Target, a bacterial TNase-like domain-containing protein: MKNILFIVLLLPAINCFGEDSFRVVSVHDGDSVTVLTVEKKQIKIRLEGIDAPELKQAFGSRAKEHLSSLIMGKDVTLILKGEDLYNRTLSKILLDGQDVNLTMISDGFAWHYSKYSKDKKFAEAEAEARTKKKGLWKDQDPVAPWDYRSNQKVKK

Starting design, a 63-residue minibinder: SLMEYLFERFKRSPEARAKFREMLEEAGIPYDEKSPAFRAHFRKKVKEGFAELRELEEREGGQ

Computed backbone of the complex, before any changes:
Amino acid sequence: MKNILFIVLLLPAINCFGEDSFRVVSVHDGDSVTVLTVEKKQIKIRLEGIDAPELKQAFGSRAKEHLSSLIMGKDVTLILKGEDLYNRTLSKILLDGQDVNLTMISDGFAWHYSKYSKDKKFAEAEAEARTKKKGLWKDQDPVAPWDYRSNQKVKK
Amino acid sequence: SLMEYLFERFKRSPEARAKFREMLEEAGIPYDEKSPAFRAHFRKKVKEGFAELRELEEREGGQ
């Protein structure tokens, strides 16, 4: 028997209001937020499939500000994807049916995290944002967040 | 946490409880919501379910 059937019974329904809505109460950076359940419990969410510049990295503060402008204080729907290796909750975030994770890529404020995501829409959105010089793609030599993190570990 | 959120939903879902009772019987684990074995098995089956869902999504969305 597939364990998918079990978790489907536990997952919130996709709708805009009611018991399955979550209020965004904090934006930590361009790919992390905290939401509040209807029971007023907090859940820290990592946006699945994307990787935004680190806060101390070029464009990091702008990515945070952009995500905040999209969703701070709003009621969103979560498509829960499980946990990462650090026990953060992975999710797609929907606002009024719009995929916020995808919007961050399309607007040029996050990278498609292709090592962990094979979503064709994310890949296409990044390619288009690069071509149109959206957001961070205006920089001549943008550094991917995973390269930025790797370079911070190397002292030469 | 995700597990606490899902466990609260589990407690309110007769269908999820029935399915999980079957899973516990298969594993030889008593139905005791407060026991560590029950809680550990719940986490295990949730994690396995998300892993299976990811595999399914990758086959449908990937090349």

The site had two parts. One was the target's largely hydrophobic N-terminal helix, including F6, I7, L9 and L10, which met all three binder helices. The other was a neighboring strand surface, including target F22, T37, I43 and L80 to E83, which met the binder's first and third helices. All structures and outcomes described here were computed, and none was measured in an experiment.

Round 1 made the change K45M in the binder's third helix, where the lysine lay against target F6. Predicted affinity was lower. Methionine kept that contact, and binder E52 picked up target M1, so the contacts do not explain the result. The lysine's charge may have mattered in some less direct way.

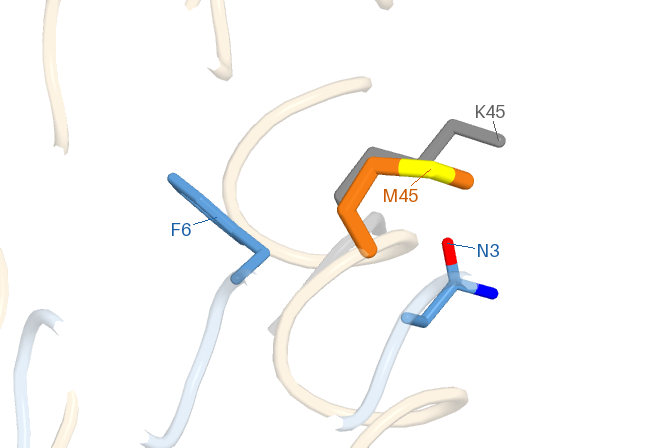
K45M beside target N3 and F6, with the old side chain in gray, the new one in orange and target residues in blue. Dashes in these pictures mark polar contacts in a single prediction; the text follows the consensus of the predictions, so the two can differ.

Round 2 combined E8A, K45A and K47H on the starting design. Binder E8 had no lasting partner, K45 met target F6, and K47 grazed target E83. The modelled interface deteriorated. Binder A45 still reached target F6, A8 brushed target E39, and H47 made no regular contact. Losing the lysine at 45 may again have contributed, though its effect could not be separated from the others.

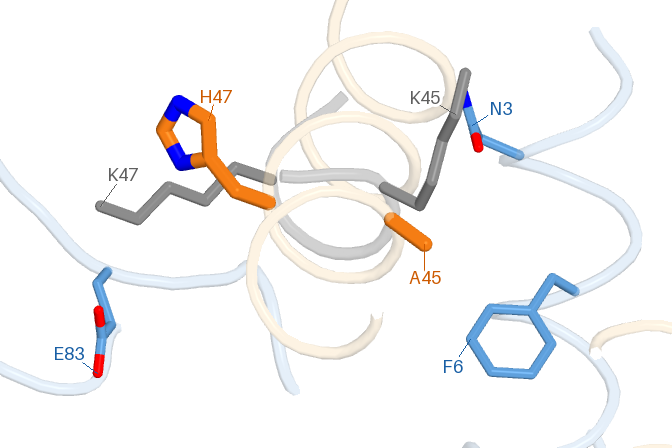
K45A and K47H with target N3, F6 and E83.

Round 3 tried M23H, K45Q and R54Q. Binder M23, in the second helix, and K45 both touched target F6, while R54 hydrogen-bonded to the backbone of target K81. The set was computed to be unfavorable. Glutamine 45 stayed on target F6, but histidine 23 met target K2 instead, and the backbone bond disappeared. Taking a flexible, nonpolar methionine away from the aromatic ring was one plausible cost.

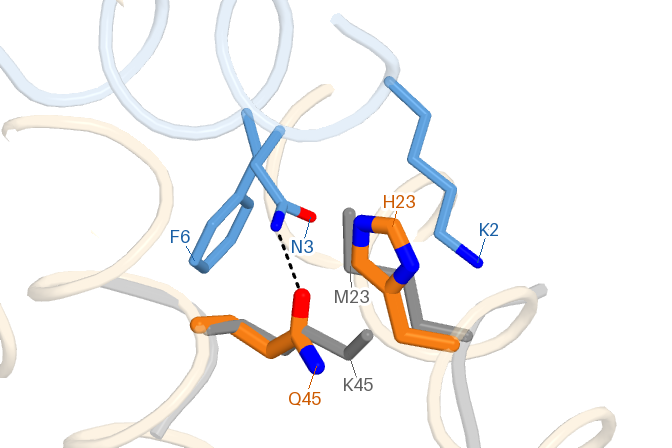
M23H and K45Q with target K2, N3 and F6.

Round 4 brought together K19E, K45A and V46I. Both binder lysines rested on target F6, and V46 on target I7. Predicted affinity fell. Glutamate 19 touched target L5 and F6, alanine 45 kept its partner, and isoleucine 46 switched from target I7 to F6. Binder R9 also lost its hydrogen bond to the target L11 backbone, so the helices may have sat slightly differently against each other.

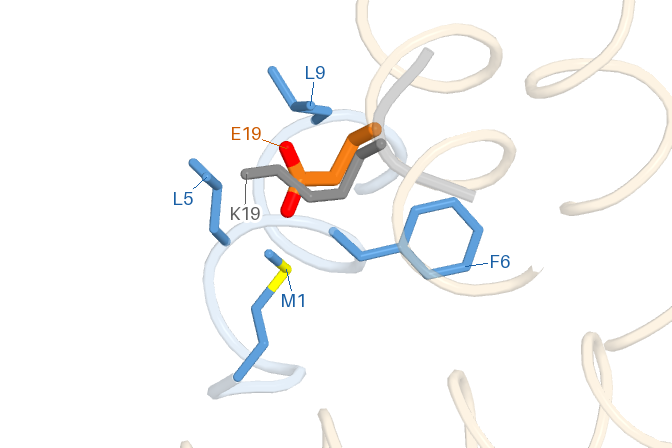
K19E with target M1, L5, F6 and L9.

Round 5 tested L2F alone, near the start of the first helix, where leucine nestled against target L80, G82, E83 and T89. The change was computed to be unfavorable. Phenylalanine reached the same residues, but binder Y5 and F50 both lost target L80, and V46 lost target I7. The larger, rigid ring probably propped its neighbors away from the surface.

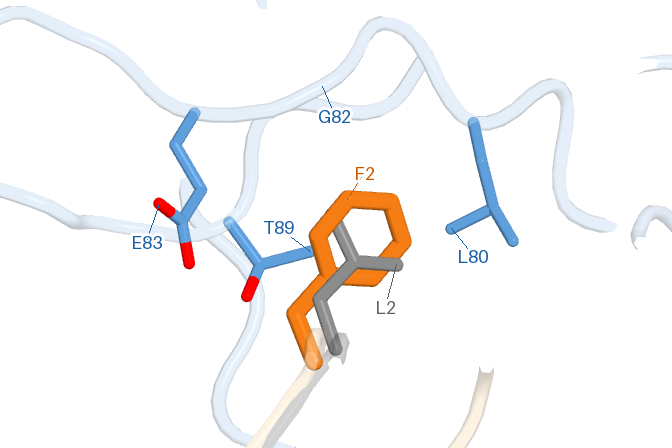
L2F with target L80, G82, E83 and T89.

Round 6 made the same substitution in the third helix, L53F, at a leucine that leaned on target I4. The modelled interface deteriorated. The ring only skimmed target I4, I7 and K81, which suggests that a flat aromatic group fitted here less closely than the branched leucine.

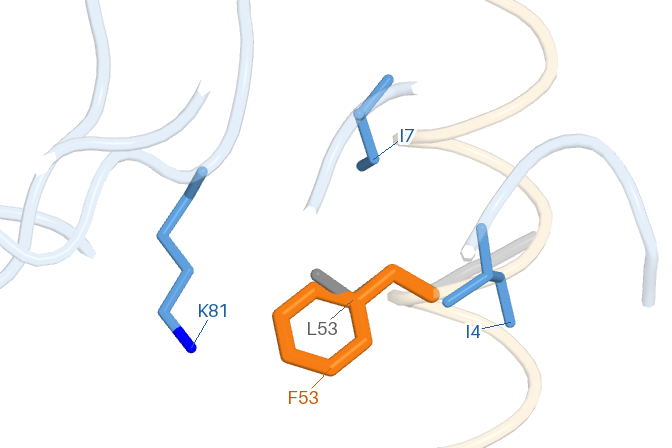
L53F with target I4, I7 and K81.

Round 7 joined M3T, K45A and G62R. Binder M3 brushed target E83, K45 lay on target F6, and G62, in the C-terminal tail, grazed target K118. Predicted affinity was lower. Threonine and alanine kept the old contacts, while arginine found no regular partner. Binder V46 lost target I7, and E52 traded its nonpolar contact with target I4 for one with M1. These losses may explain the outcome, but no single change could be blamed.

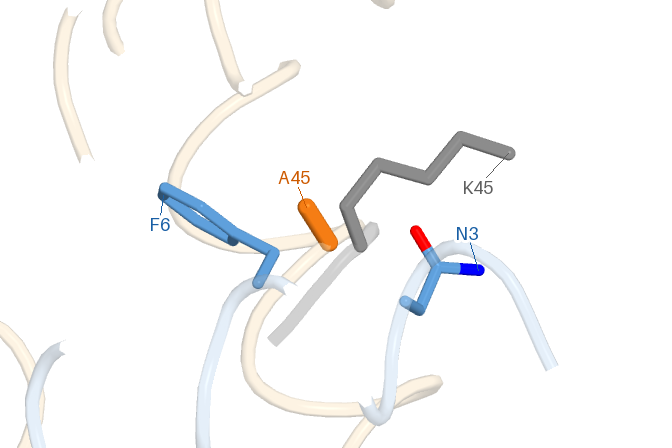
K45A with target N3 and F6.

Round 8 introduced G49M, E52Y and Q63D. Binder G49 sat in light contact with target N3, I4 and I7, and E52 touched N3 and I4 with hydrogen bonds to both. The terminal Q63 brushed target K120. The modelled interface deteriorated sharply. Methionine reached target I7 and I14, tyrosine kept only I4 and no hydrogen bonds, and aspartate still grazed K120. Binder L6 and R9 both lost target L10. Added bulk in the third helix had probably displaced the target helix.

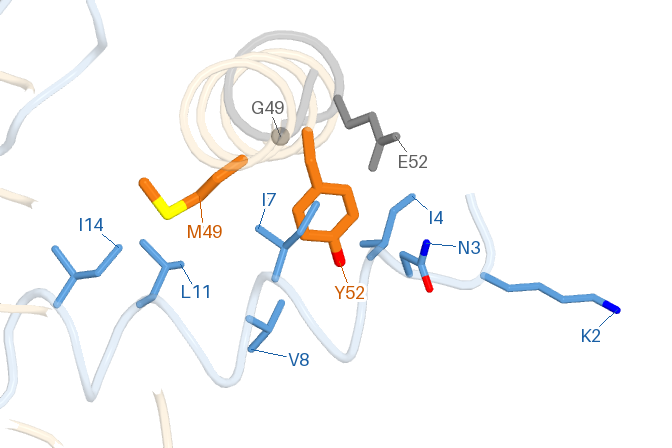
E52Y and G49M with target N3, I4, I7 and I14.

Round 9 tried R9Y, F20Y and Q63A. Binder R9, in the first helix, lay along target L10, hydrogen-bonded to the backbones of L10 and L11, and formed a salt bridge with D20. Binder F20 met target F6, and Q63 grazed target K120. The combination was computed to be unfavorable. Tyrosine 9 touched target L10, P12 and A13 but made none of the polar bonds, a likely cost. Tyrosine 20 stayed on target F6, alanine 63 had no partner, and binder Y5 lost target F22 and T37.

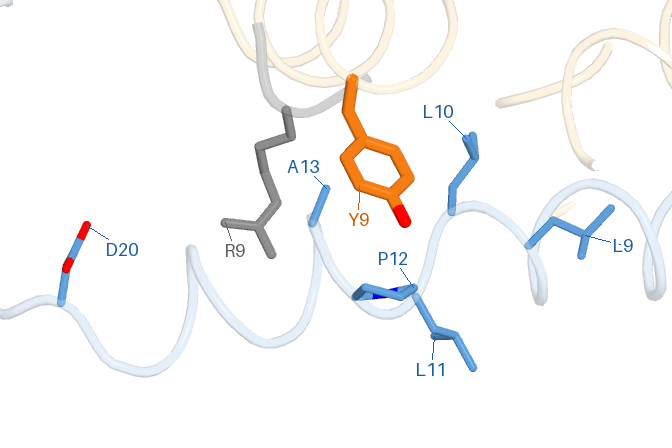
R9Y with target L10, L11, P12, A13 and D20.

Round 10 applied K19I, E48A and G61A, still to the starting design. Binder K19 touched target F6, E48 hydrogen-bonded to target N3, and G61 brushed target K118 and K120. Predicted affinity was higher, and this became the running best.

Isoleucine 19 spread across target K2, L5 and F6, while binder A16 gained target F6 and E22 formed a salt bridge with target K2. Alanine 48 touched target N3 without a hydrogen bond, and A61 still grazed target K120. The gain came even though binder E52 lost its bonds to the target backbone and F10 lost target L10. A nonpolar residue at 19 plausibly suited the greasy helix, and alanine generally stabilizes a helix better than glycine, but the credit belonged to the set.

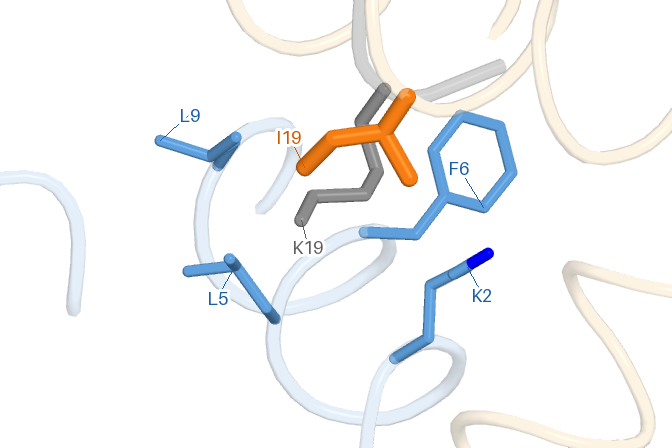
K19I with target K2, L5, F6 and L9.

Round 11 added F10L, K47L and E52Q to that design. Binder F10 met target F6, K47 grazed target E83, and E52 touched target N3 and I4 while hydrogen-bonding to N3. Predicted affinity was essentially unchanged, and the changes were not kept. Leucine 10 reached target F6 and L10, and leucine 47 still brushed E83. Glutamine 52 kept both neighbors but not the hydrogen bond. Extra nonpolar contact, including binder L56 on target I4, may have offset that loss.

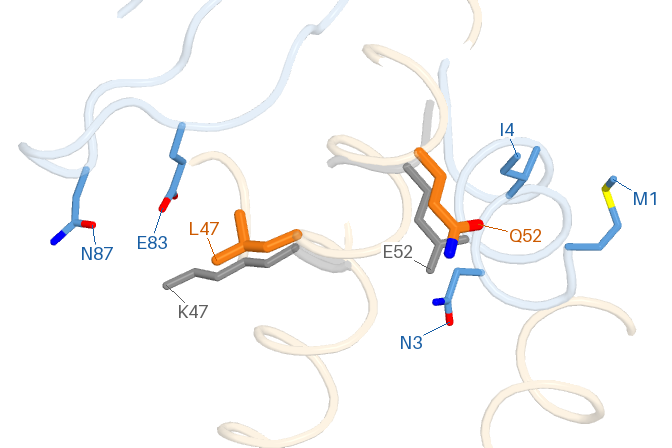
E52Q and K47L with target N3, I4 and E83.

Round 12 combined Y5A, E15G and E52D. Binder Y5 lay among target P12, F22, T37, I43 and L80 and hydrogen-bonded to D20. Binder E15 touched target L9, and E52 held target N3 and I4. The set was computed to be strongly unfavorable. The binder could not be placed reliably, so no new contacts could be read. Removing the well-surrounded tyrosine was a likely cause, although glycine and aspartate can also weaken helices.

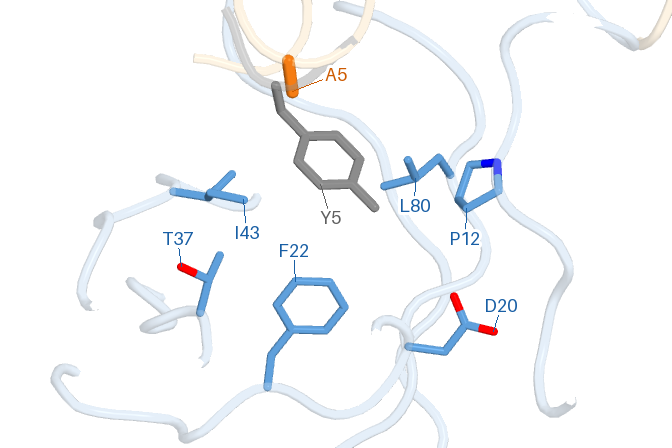
Y5A with target P12, D20, F22, T37, I43 and L80.

Round 13 returned to R54Q, this time alone. In the running best, this third-helix arginine no longer had a lasting target partner. The modelled interface improved, and the change was carried forward. Glutamine had no regular partner either, so contacts do not explain the gain. Removing a positive charge near target K81 may have helped. The same change had been part of the unfavorable set in round 3, showing how little a combined result says about each member.

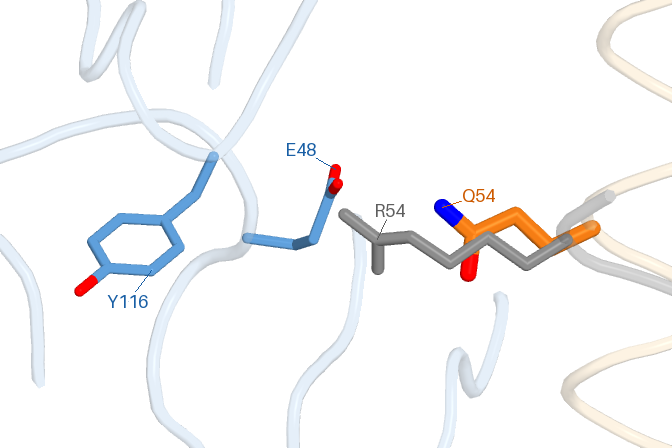
R54Q with target E48 and Y116.

Round 14 made I19V, V46L and E57T on the new running best. Binder I19 covered target K2, L5 and F6, V46 touched target I7, and E57 formed a salt bridge with target K81. Predicted affinity dropped steeply. Valine kept the partners of isoleucine, but leucine moved from target I7 to F6, as isoleucine had in round 4. Threonine lost the salt bridge, and another, between binder R43 and target E83, went too. Together these losses probably loosened the third helix's hold.

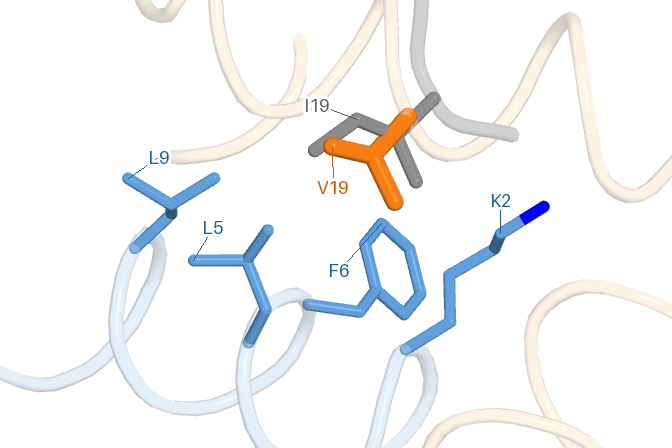
I19V with target K2, L5, F6 and L9.

Round 15 tested R9I alone, replacing the arginine that bonded to target D20 and the backbones of L10 and L11. The change was computed to be unfavorable. Isoleucine kept only the nonpolar contact with target L10. As with tyrosine earlier, the likely problem was that it could not reproduce arginine's combination of reach, positive charge and hydrogen-bond donors.

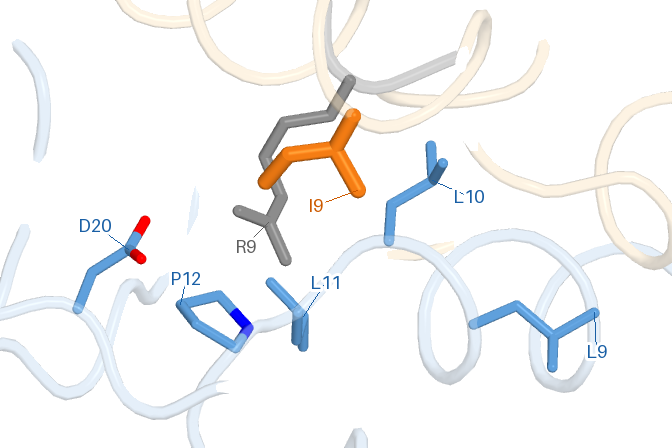
R9I with target L10, L11, P12 and D20.

Round 16 tried E15I, A16V and Q63R. In the second helix, binder E15 touched target L9, and A16 sat against target F6, L9 and L10. Binder Q63 had no regular partner. The modelled interface deteriorated markedly. Valine kept alanine's neighbors, isoleucine only skimmed target L9, and arginine found nothing. Binder R9 lost its nonpolar contact with target L10, and F10 lost target F6. Adjacent beta-branched residues may have crowded this close approach or strained the helix.

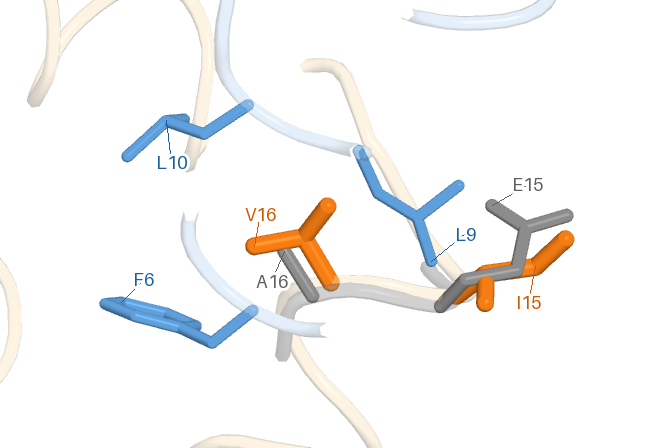
A16V and E15I with target F6, L9 and L10.

Round 17 made E52V alone, at the glutamate that touched target N3 and I4 and hydrogen-bonded to N3. Predicted affinity was lower. Valine kept target I4 but lost N3 entirely, and binder A16 lost target L10. Since glutamine had been tolerated in round 11 without the hydrogen bond, a long polar side chain that still reaches target N3 may matter more than the bond itself.

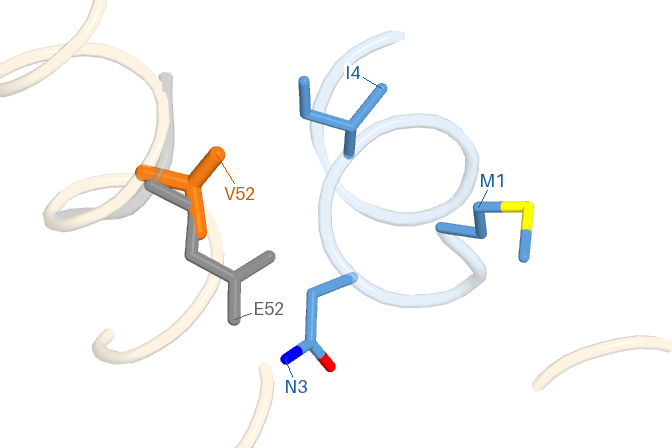
E52V with target M1, N3 and I4.

Round 18 tested P14A at the start of the second helix, where the proline had no lasting contact with the target. The change was computed to be neutral and was not kept. Alanine also stayed clear of the target, and both residues are generally comfortable in a helix's first turn.

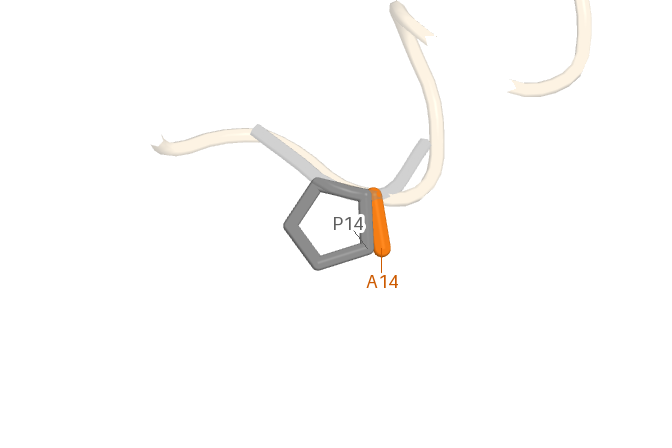
P14A, with no target residue near enough to be drawn.

Round 19 combined R9Y, E15M and V46W. Binder R9 held target L10, L11 and D20, E15 touched target L9, and V46 met target I7. Predicted affinity was far lower. No dependable arrangement of the complex emerged. Losing the arginine's polar bonds while forcing a tryptophan into a valine's space could account for this, though neither effect was isolated here.

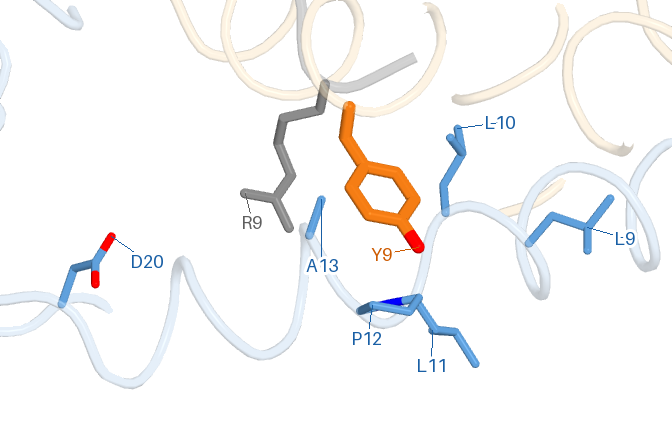
R9Y with target L10, L11, P12, A13 and D20.

The best design overall came from round 13 and carried K19I, E48A, R54Q and G61A. Its interface was modelled with confidence, and its predicted affinity was much higher than that of the starting design.

Final design: SLMEYLFERFKRSPEARAIFREMLEEAGIPYDEKSPAFRAHFRKKVKAGFAELQELEEREAGQ

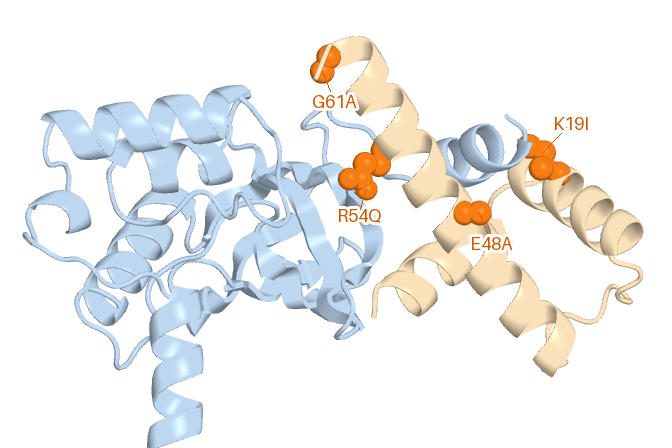
The whole final complex, with the target in pale blue, the binder in pale orange and side chains that differ from the start as orange spheres.

Against this target, the predictions favor a close-fitting nonpolar face for the N-terminal helix. Binder A16, I19, F20, M23 and F42 gathered around target F6, while V46 and F50 met target I7. On the strand surface, they favor leucine at binder position 2 and the retention of aromatic Y5 and F50, although the tyrosine was replaced only in combination and F50 was never varied.

Around that core, the predictions favor arginine at binder position 9 for target D20 and the nearby backbone, lysine over methionine at 45, glutamate or possibly glutamine at 52, and glutamine over arginine at 54. The best design also paired binder E22 and E26 with target K2, R12 with target E39, R43 with target E83, and E57 with target K81. The predictions argue against phenylalanine at binder positions 2 and 53, against trading the polar residues at 9 and 52 for hydrophobic ones, and, on the weaker evidence of combined changes, against added bulk at 16, 46 and 49.